User: I'm looking at a minibinder designed against a secretion system C-terminal sorting domain-containing protein from unclassified Bacteroidota.
Target sequence: MHSDDSTNSKMGGTSLGNSLNRIYGLEITATPNPARVYVAFNYQLPDNNPESIISITDMAGKEIQHFAVSGNQGQYVWDIRNVKSGVYIYTLTSCGLQKTGKVVIN
Starting binder sequence: MEEEELSDNAFFLKFRKKFRKAKEEGNTKELSEEVKEAYERRKSQLDDEFKDMFELMLKEIES

Co-folded model of the target and the binder:
């Protein structure tokens, strides 16, 4: 009996989110959040963009640190054991595109 | 200007830039009111992460 056909299985439309990522080509996440020892930045860049930077600032925009990243996707692990507790803003910049988020360091 | 067409990301960064400039000029009083009004206009449309970031920025401006 094929009654499960009518329930329309899982999300057959998963490609929509991937299409937007491909069109824009820029993503970043920060884990763990909150963080105590390290922050792992997982990023996706436009194809072969060598001029990509993850910038870390405080809430007023004062730069704390920045990291150069490359490749179409990857991970950068930031050691935060000597970073003051607080809320920090990270911004991934690649060829004029920007993606911003926050990370809490305890 | 077409603020309503900005992404949440661009909207936040616009006001952070204004904050840094106002801080350099030593005049953040009027900015606090401007940011608060902009936030309230867009609040229902902002992702929760950006709501948090805006509220933290306002707290910093007022400190």
């Amino acid at each position: 009996m094929h009654s499960d056909d009518s329930t329309n299985s899982k999300m057959g439309g998963t490609s929509l989110g991937n299409s937007l990522n491909r069109i824009y080509g820029l993503e970043i996440t920060a884990t763990p959040n909150p963080a105590r020892v390290y922050v792992a930045f997982n990023y996706q860049l436009p194809d072969n963009n060598p001029e990509s930077i993850i910038s870390i600032t405080d809430m007023a925009g004062k730069e704390i640190q920045h990291f150069a990243v490359s490749g179409n996707q990857g991970q950068y692990v930031w050691d935060i054991r000597n970073v003051k507790s607080g809320v920090y803003i990270y911004t991934l910049t690649s060829c004029g595109l920007q993606k911003t988020g926050k990370v809490v360091i305890n | 200007m077409e603020e309503e067409e900005l992404s949440d990301n661009a909207f936040f960064l616009k006001f952070r830039k204004k904050f840094r400039k106002a801080k350099e000029e030593g005049n953040t009083k009027e900015l606090s009111e401007e940011v608060k009004e902009a936030y309230e206009r867009r609040k229902s449309q902002l992702d929760d992460e950006f709501k948090d970031m805006f509220e933290l920025m306002l707290k910093e401006i007022e400190s």
How does this design sit on the target?

Advisor: Two of its helices do the work. On helix 1, the binder's Asn9 hydrogen-bonds at the target's Gln98 and Thr100, Phe12 rests on Ile89 and Thr100, Arg16 hydrogen-bonds to Thr57 and covers Ala60 and Gly61, Phe19 covers Met59 and Ala60, and Arg20 touches Gly61. On helix 3, Met53 lies against Ile89, Gly101 and Lys102, Leu56 against Met59, Val87 and Lys102, and Glu60 against Met59. Nothing here has been measured: structures and outcomes alike are computed predictions.

User: Start with Asp47Ser, in a binder loop. Is this design predicted to outperform the incumbent at binding?

Advisor: No, the two are predicted to perform alike, so the starting design remains the incumbent. Asp47 has no steady contact with the target, and neither does Ser47. Phe12 loses its touch on Thr100, with no visible cost. Swapping a residue that faces no partner probably changes little.

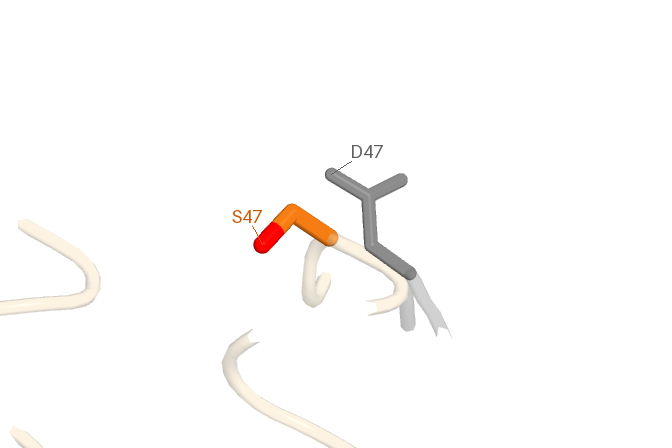
Close-up of Asp47Ser, with the old side chain in gray and the new one in orange; no target residue is close enough to be drawn. These views use one predicted model apiece and draw its polar contacts as dashes; the text follows the consensus of the predictions, so the two can differ.

User: Next is Arg16Ile on helix 1. How would you characterise its impact on the bound state?

Advisor: The bound state is predicted to be destabilised, and the mutation is dropped. Arg16 hydrogen-bonds to the target's Thr57 and lies over Ala60 and Gly61. With Ile16, the model settles on no trustworthy placement. A likely reason is that isoleucine's side chain cannot hydrogen-bond to Thr57.

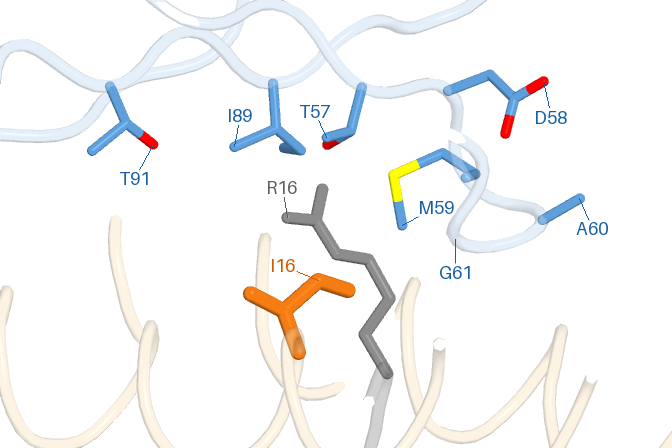
Close-up of Arg16Ile in the binder, with target residues including Thr57, Ala60 and Gly61.

User: What about Arg20Lys, one helical turn further along? Had the designers chosen it, would the binder hold the target more firmly?

Advisor: About as firmly as before, by prediction, so Arg20 stays. Arginine rests on the target's Gly61, while Lys20 finds no steady contact. Elsewhere, the binder's Arg16 gains a touch on Ile89. Lysine keeps the positive charge, which may be why so little changes.

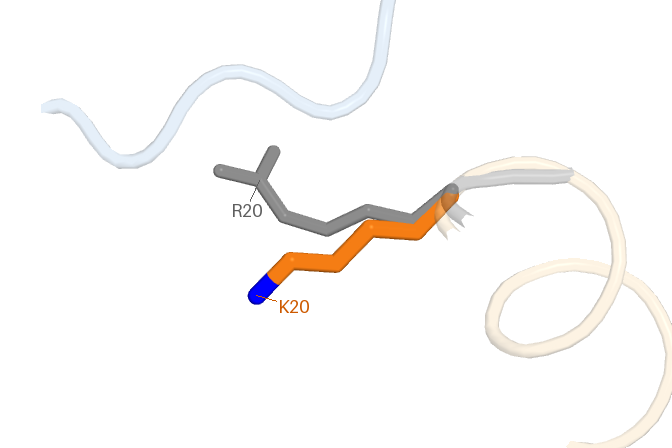
Close-up of Arg20Lys, with the old binder laid onto the new pose; no target residue is close enough to be drawn.

User: Now compare the Phe19Ile design with the incumbent: which is predicted to bind more tightly?

Advisor: The incumbent is. Phe19, on helix 1, covers the target's Met59 and Ala60, and with Ile19 the predicted pose is no longer dependable. Isoleucine is still greasy, so the loss probably reflects its smaller size and missing ring. Phe19 stays.

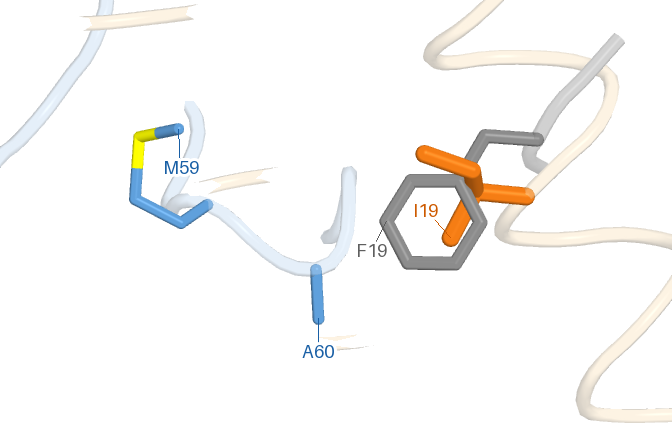
Close-up of Phe19Ile in the binder, beside Met59 and Ala60 of the target.

User: And Phe19Asn, at the same position? Does it strengthen the predicted binding?

Advisor: No, binding is predicted to get weaker, and Phe19 is kept again. The same contacts with Met59 and Ala60 are at stake, and once more no reliable pose emerges. Asparagine is small and polar, which likely suits these nonpolar neighbours poorly.

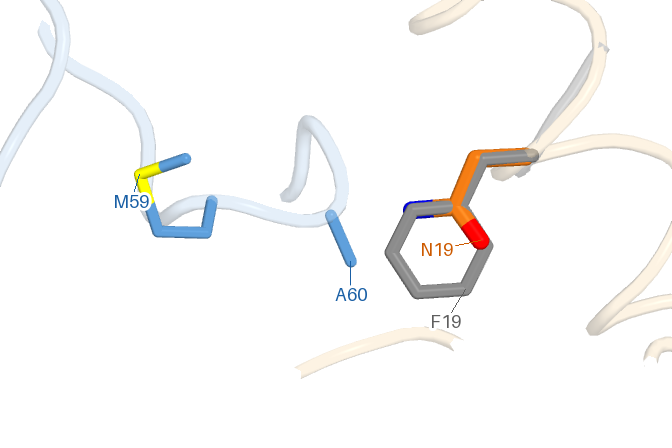
Close-up of Phe19Asn, with the variant laid onto the earlier design's pose beside target residues Met59 and Ala60.

User: I'm curious about Glu49His on helix 3. Does it leave the target bound more firmly than the incumbent does?

Advisor: Less firmly, according to the prediction, so it is not carried forward. Glu49 only grazes the target's Gly101 and Lys102, and His49 gives no pose worth trusting. Losing a negative charge near Lys102 may matter, though such a light contact explains the result only in part.

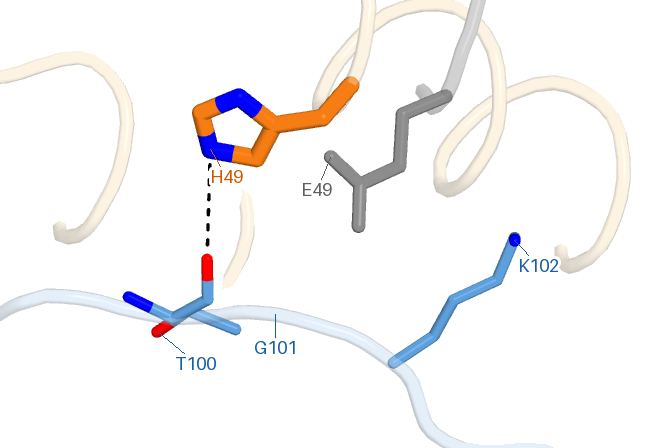
Close-up of Glu49His in the binder, near Thr100, Gly101 and Lys102 of the target.

User: Back to helix 1 for Asn9Phe. Is this design expected to outperform the incumbent?

Advisor: No, it is expected to underperform, and Asn9 remains. Asparagine's side chain hydrogen-bonds to Thr100 and to the backbone of Gln98 and Thr100, and it also lies against Lys99. Phe9 leaves the pose uncertain. Its bulky ring cannot make those side-chain hydrogen bonds, which is probably the problem.

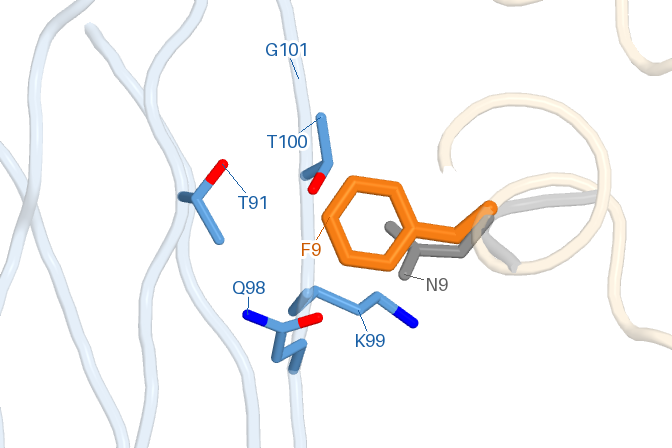
Close-up of Asn9Phe, with the variant laid onto the earlier design's pose near target residues Gln98, Lys99 and Thr100.

User: Phe12Arg comes next. What is its impact on the bound state?

Advisor: The bound state is predicted to be destabilised, so Phe12 stays. The phenylalanine lies on the target's Ile89 and Thr100. Arg12 yields no confident placement, plausibly because it puts a charge where a greasy ring had met isoleucine.

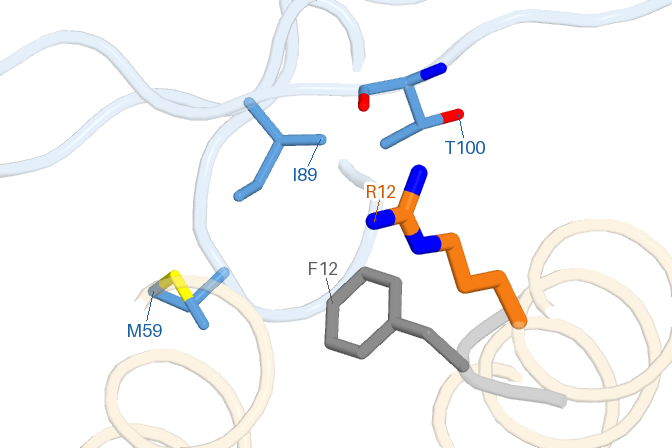
Close-up of Phe12Arg, with the variant laid onto the earlier design's pose near Met59, Ile89 and Thr100 of the target.

User: Suppose the designers choose Leu13Val, right beside it. Does the binder hold on more firmly?

Advisor: Less firmly, the model suggests, and the mutation is set aside. Leu13 makes only slight contact with the target's Gln98 and Thr100, and Val13 has no dependable pose. Valine is a little smaller, which may cost some reach, but contacts this light don't fully explain the drop.

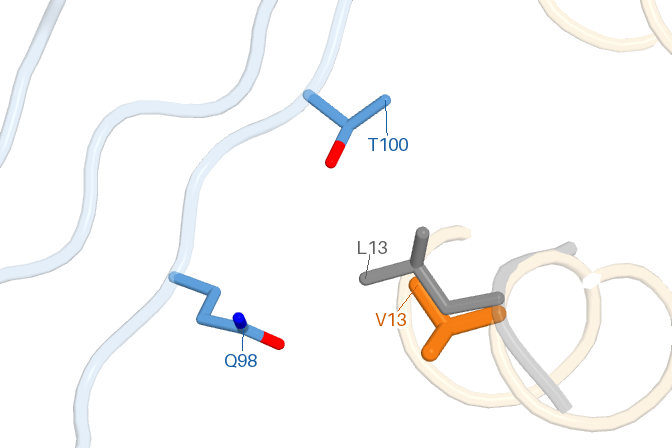
Close-up of Leu13Val, with the variant laid onto the earlier design's pose beside target residues Gln98 and Thr100.

User: Now Arg16Gln, returning to position 16. Which is predicted to bind more tightly, this design or the incumbent?

Advisor: The Arg16Gln design, by a large predicted margin, and it becomes the new incumbent. Gln16 keeps the hydrogen bond to the target's Thr57 and the contact with Gly61, loses Ala60, and adds side-chain hydrogen bonds to the backbone of Asp58 and Met59. A neutral, polar side chain seems to suit this strand edge and loop. The gain comes even though Asn9 loses its hydrogen bond to Thr100's side chain and Phe12 its contact there.

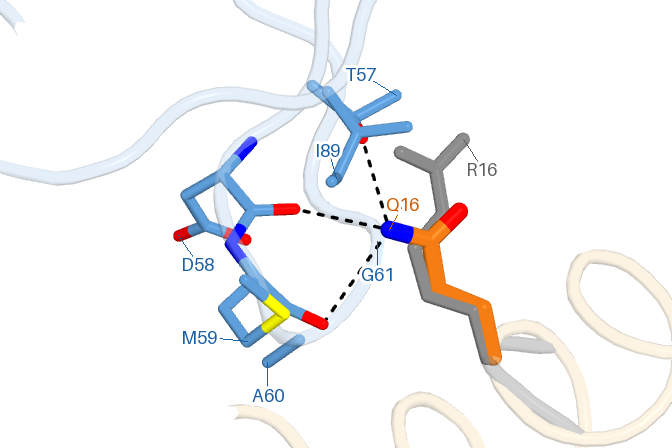
Close-up of Arg16Gln, with the old binder laid onto the new pose near target residues including Thr57, Asp58, Met59 and Gly61.

User: With Gln16 in place, does Arg20His strengthen the predicted binding?

Advisor: No, binding is predicted to get much weaker, and Arg20 is retained. In this incumbent, Arg20 lies against the target's Gly61 and Lys62; with His20, the pose is lost to uncertainty. Histidine is shorter and mostly uncharged at neutral pH, so lost reach or charge may contribute.

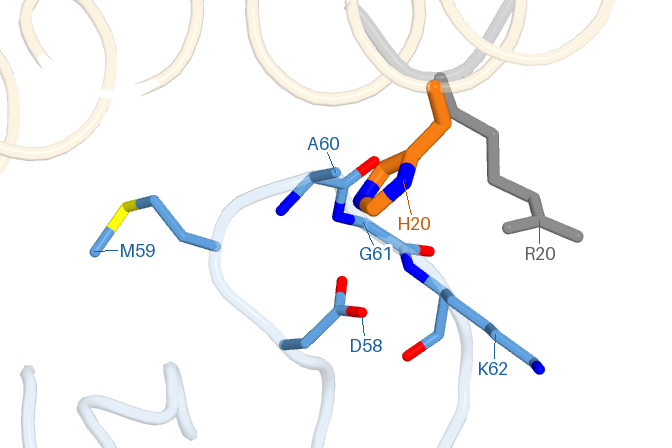
Close-up of Arg20His, with the variant laid onto the earlier design's pose near Asp58, Ala60, Gly61 and Lys62 of the target.

User: How about Phe12Leu, which keeps position 12 greasy? Does it leave the target bound more firmly?

Advisor: No, far less firmly in the prediction, so Phe12 holds its place. Phe12 sits on the target's Ile89, whereas Leu12 just grazes Ile89 and Thr100. Asn9 regains a hydrogen bond to Thr100, but Gln16 loses the one to Met59's backbone and Phe50 its contact with Thr100. Leucine's smaller, ringless side chain probably fills this spot less well.

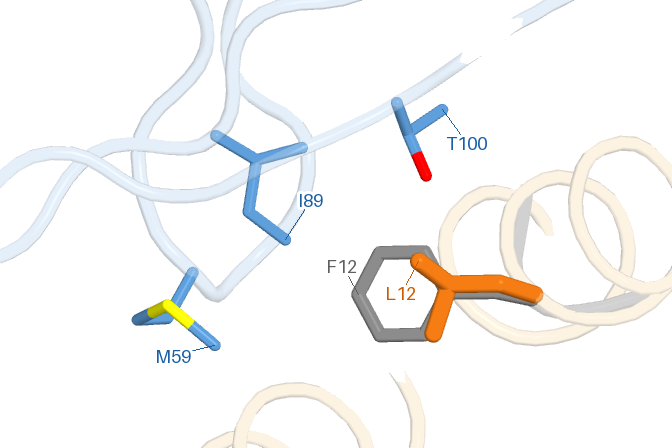
Close-up of Phe12Leu in the binder, near Met59, Ile89 and Thr100 of the target.

User: Then Leu13Ala. Does this design outperform the incumbent in the prediction?

Advisor: No, it underperforms, and Leu13 stays. Leucine lightly touches the target's Thr91, Gln98 and Thr100; Ala13 reaches nothing steadily. Asn9 also gives up its contact with Lys99 and its bond to Thr100's backbone, gaining only one to Thr100's side chain. Small gains by Arg20 and Glu49 don't make up for it. Alanine is probably too short here.

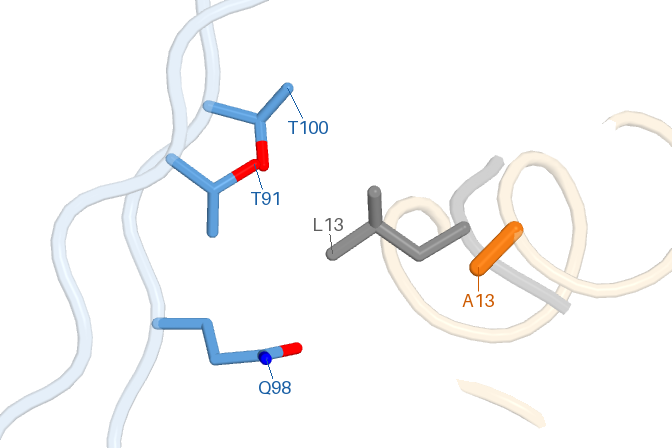
Close-up of Leu13Ala in the binder, near Thr91, Gln98 and Thr100 of the target.

User: Glu5Tyr is in the loop before helix 1. What is its impact on the bound state?

Advisor: The bound state is predicted to be stabilised, and Tyr5 joins Gln16 in the new incumbent. Glu5 has no steady contact, whereas Tyr5 forms a backbone-to-backbone hydrogen bond with the target's Gly17. That bond doesn't involve the tyrosine side chain, so the contacts leave open why tyrosine in particular helps.

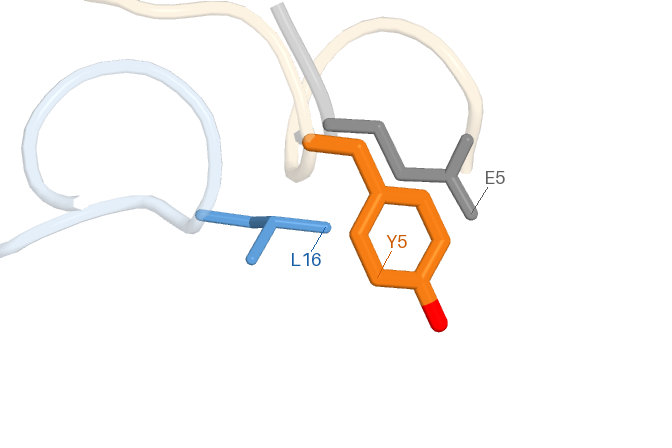
Close-up of Glu5Tyr in the binder, with Leu16 of the target.

User: Had the designers chosen Leu56Glu, on helix 3, would the hold be firmer?

Advisor: Less firm, by prediction, so Leu56 remains. It rests on the target's Met59, Val87 and Lys102, while Glu56 keeps only Met59. Phe12 gains Met59, but Tyr5 loses its bond to Gly17 and Ser7 its contact with Asn18. A charged side chain is likely a poor partner for Val87.

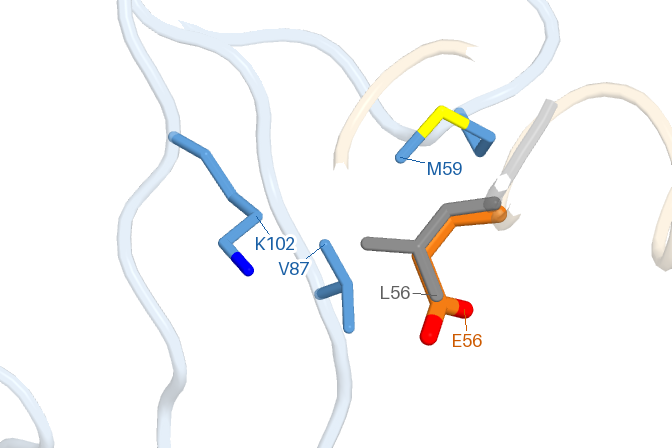
Close-up of Leu56Glu in the binder, near Met59, Val87 and Lys102 of the target.

User: Arg20His comes round again, now with Tyr5 present. Which is predicted to bind more tightly?

Advisor: The incumbent, again by a wide margin, so Arg20 stays. Here Arg20 forms a salt bridge with the target's Asp58 and a hydrogen bond to Ala60's backbone. His20 keeps a backbone link to Ala60 and touches Gly61 and Lys62, but the salt bridge is gone, probably a real cost. Contacts from Tyr5, Leu6 and Asp8 to the target's Gly17, Ser15 and Asn18 vanish too.

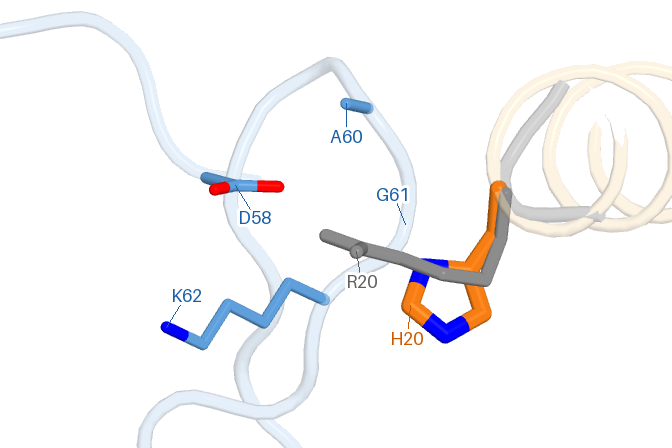
Close-up of Arg20His in the design carrying Tyr5, near Asp58, Ala60, Gly61 and Lys62 of the target.

User: Does Asn9Ser strengthen the predicted binding?

Advisor: Yes, it is predicted to strengthen it, and Ser9 is carried forward with Tyr5 and Gln16. Asn9 hydrogen-bonds to the backbone of the target's Gln98 and Thr100. Ser9 keeps only the Thr100 bond, along with contacts to Lys99 and Thr100. Fewer contacts don't explain a gain; perhaps a smaller polar residue simply fits better.

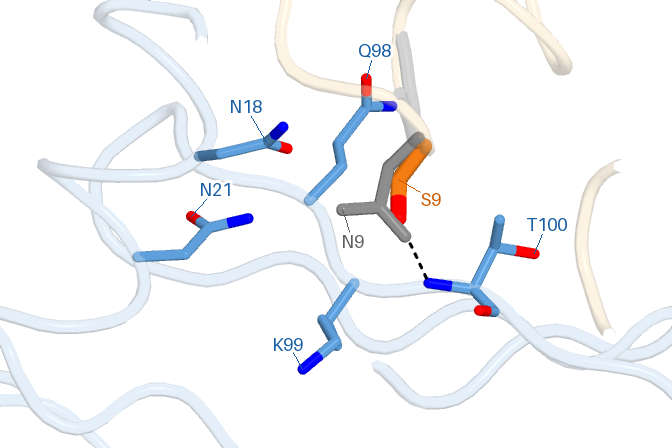
Close-up of Asn9Ser in the binder, near target residues including Gln98, Lys99 and Thr100.

User: I'd like your insight on Ser9Met at that same position. Is the target held more firmly?

Advisor: No, much less firmly in the prediction, so Ser9 stays. Serine's bond to Thr100's backbone is at stake, and Met9 gives no reliable pose. Methionine is larger and can't replace that bond well, a likely reason for the loss.

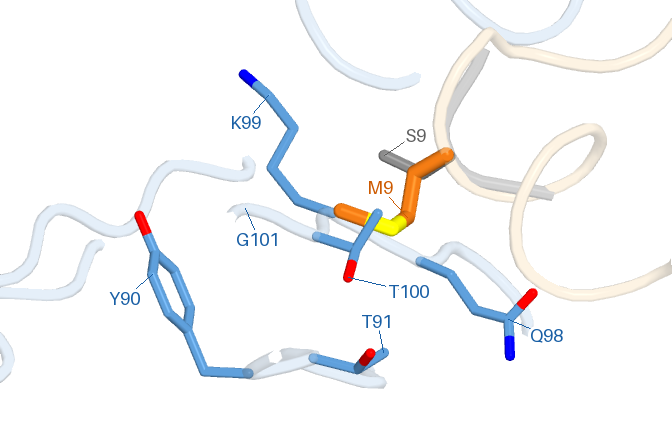
Close-up of Ser9Met, with the variant laid onto the earlier design's pose near target residues including Gln98, Lys99 and Thr100.

User: And Met57Leu on helix 3? Is it predicted to outperform the incumbent?

Advisor: No, they are predicted to perform alike, and Met57 is kept. Met57 rests on the target's Met59; Leu57 just brushes it, and Phe19 loses its contact there. Both side chains are greasy and similar in size, which may explain the small effect.

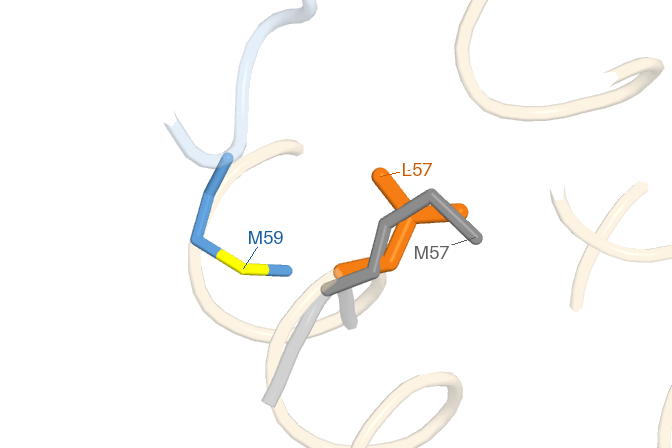
Close-up of Met57Leu in the binder, beside Met59 of the target.

User: So which design finishes as the best?

Advisor: The one carrying Glu5Tyr, Asn9Ser and Arg16Gln, predicted to bind far better than the starting design.
Final binder sequence: MEEEYLSDSAFFLKFQKKFRKAKEEGNTKELSEEVKEAYERRKSQLDDEFKDMFELMLKEIES

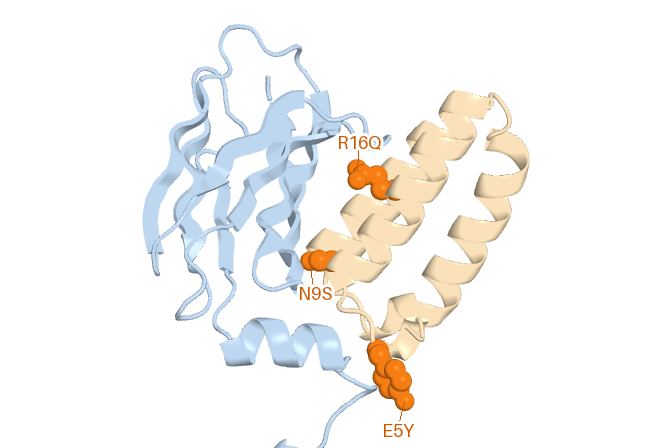
The whole final complex, with the target in pale blue, the binder in pale orange and the side chains that differ from the start as orange spheres.

User: What, then, does this target want from a binder?

Advisor: The predictions favor a greasy core with polar contacts around it. Phenylalanine is favored at 12, against Ile89, and at 19, against Met59 and Ala60; every replacement tried at either position is predicted to be worse, including greasy ones. Leucine is favored at 13 and 56, where shortening the first or charging the second costs binding.

Position 16 wants a polar side chain that can reach Thr57 and the nearby backbone, with glutamine well ahead of arginine and isoleucine poor. Position 9 favors a small polar residue, serine over asparagine, and disfavors bulky phenylalanine or methionine. Position 20 favors arginine. Lysine looks equivalent in the starting design but is untested alongside the later mutations, and histidine is poor in both settings tried.

Tyrosine at 5 helps, for reasons the contacts leave unclear, and glutamate at 49 is better kept than changed to histidine. Positions 47 and 57 tolerate the one swap tried at each. What to avoid, then, is charge or lost bulk in the greasy core, and large greasy side chains at position 9. All of this is what the models favor; whether any of these designs really binds remains unknown.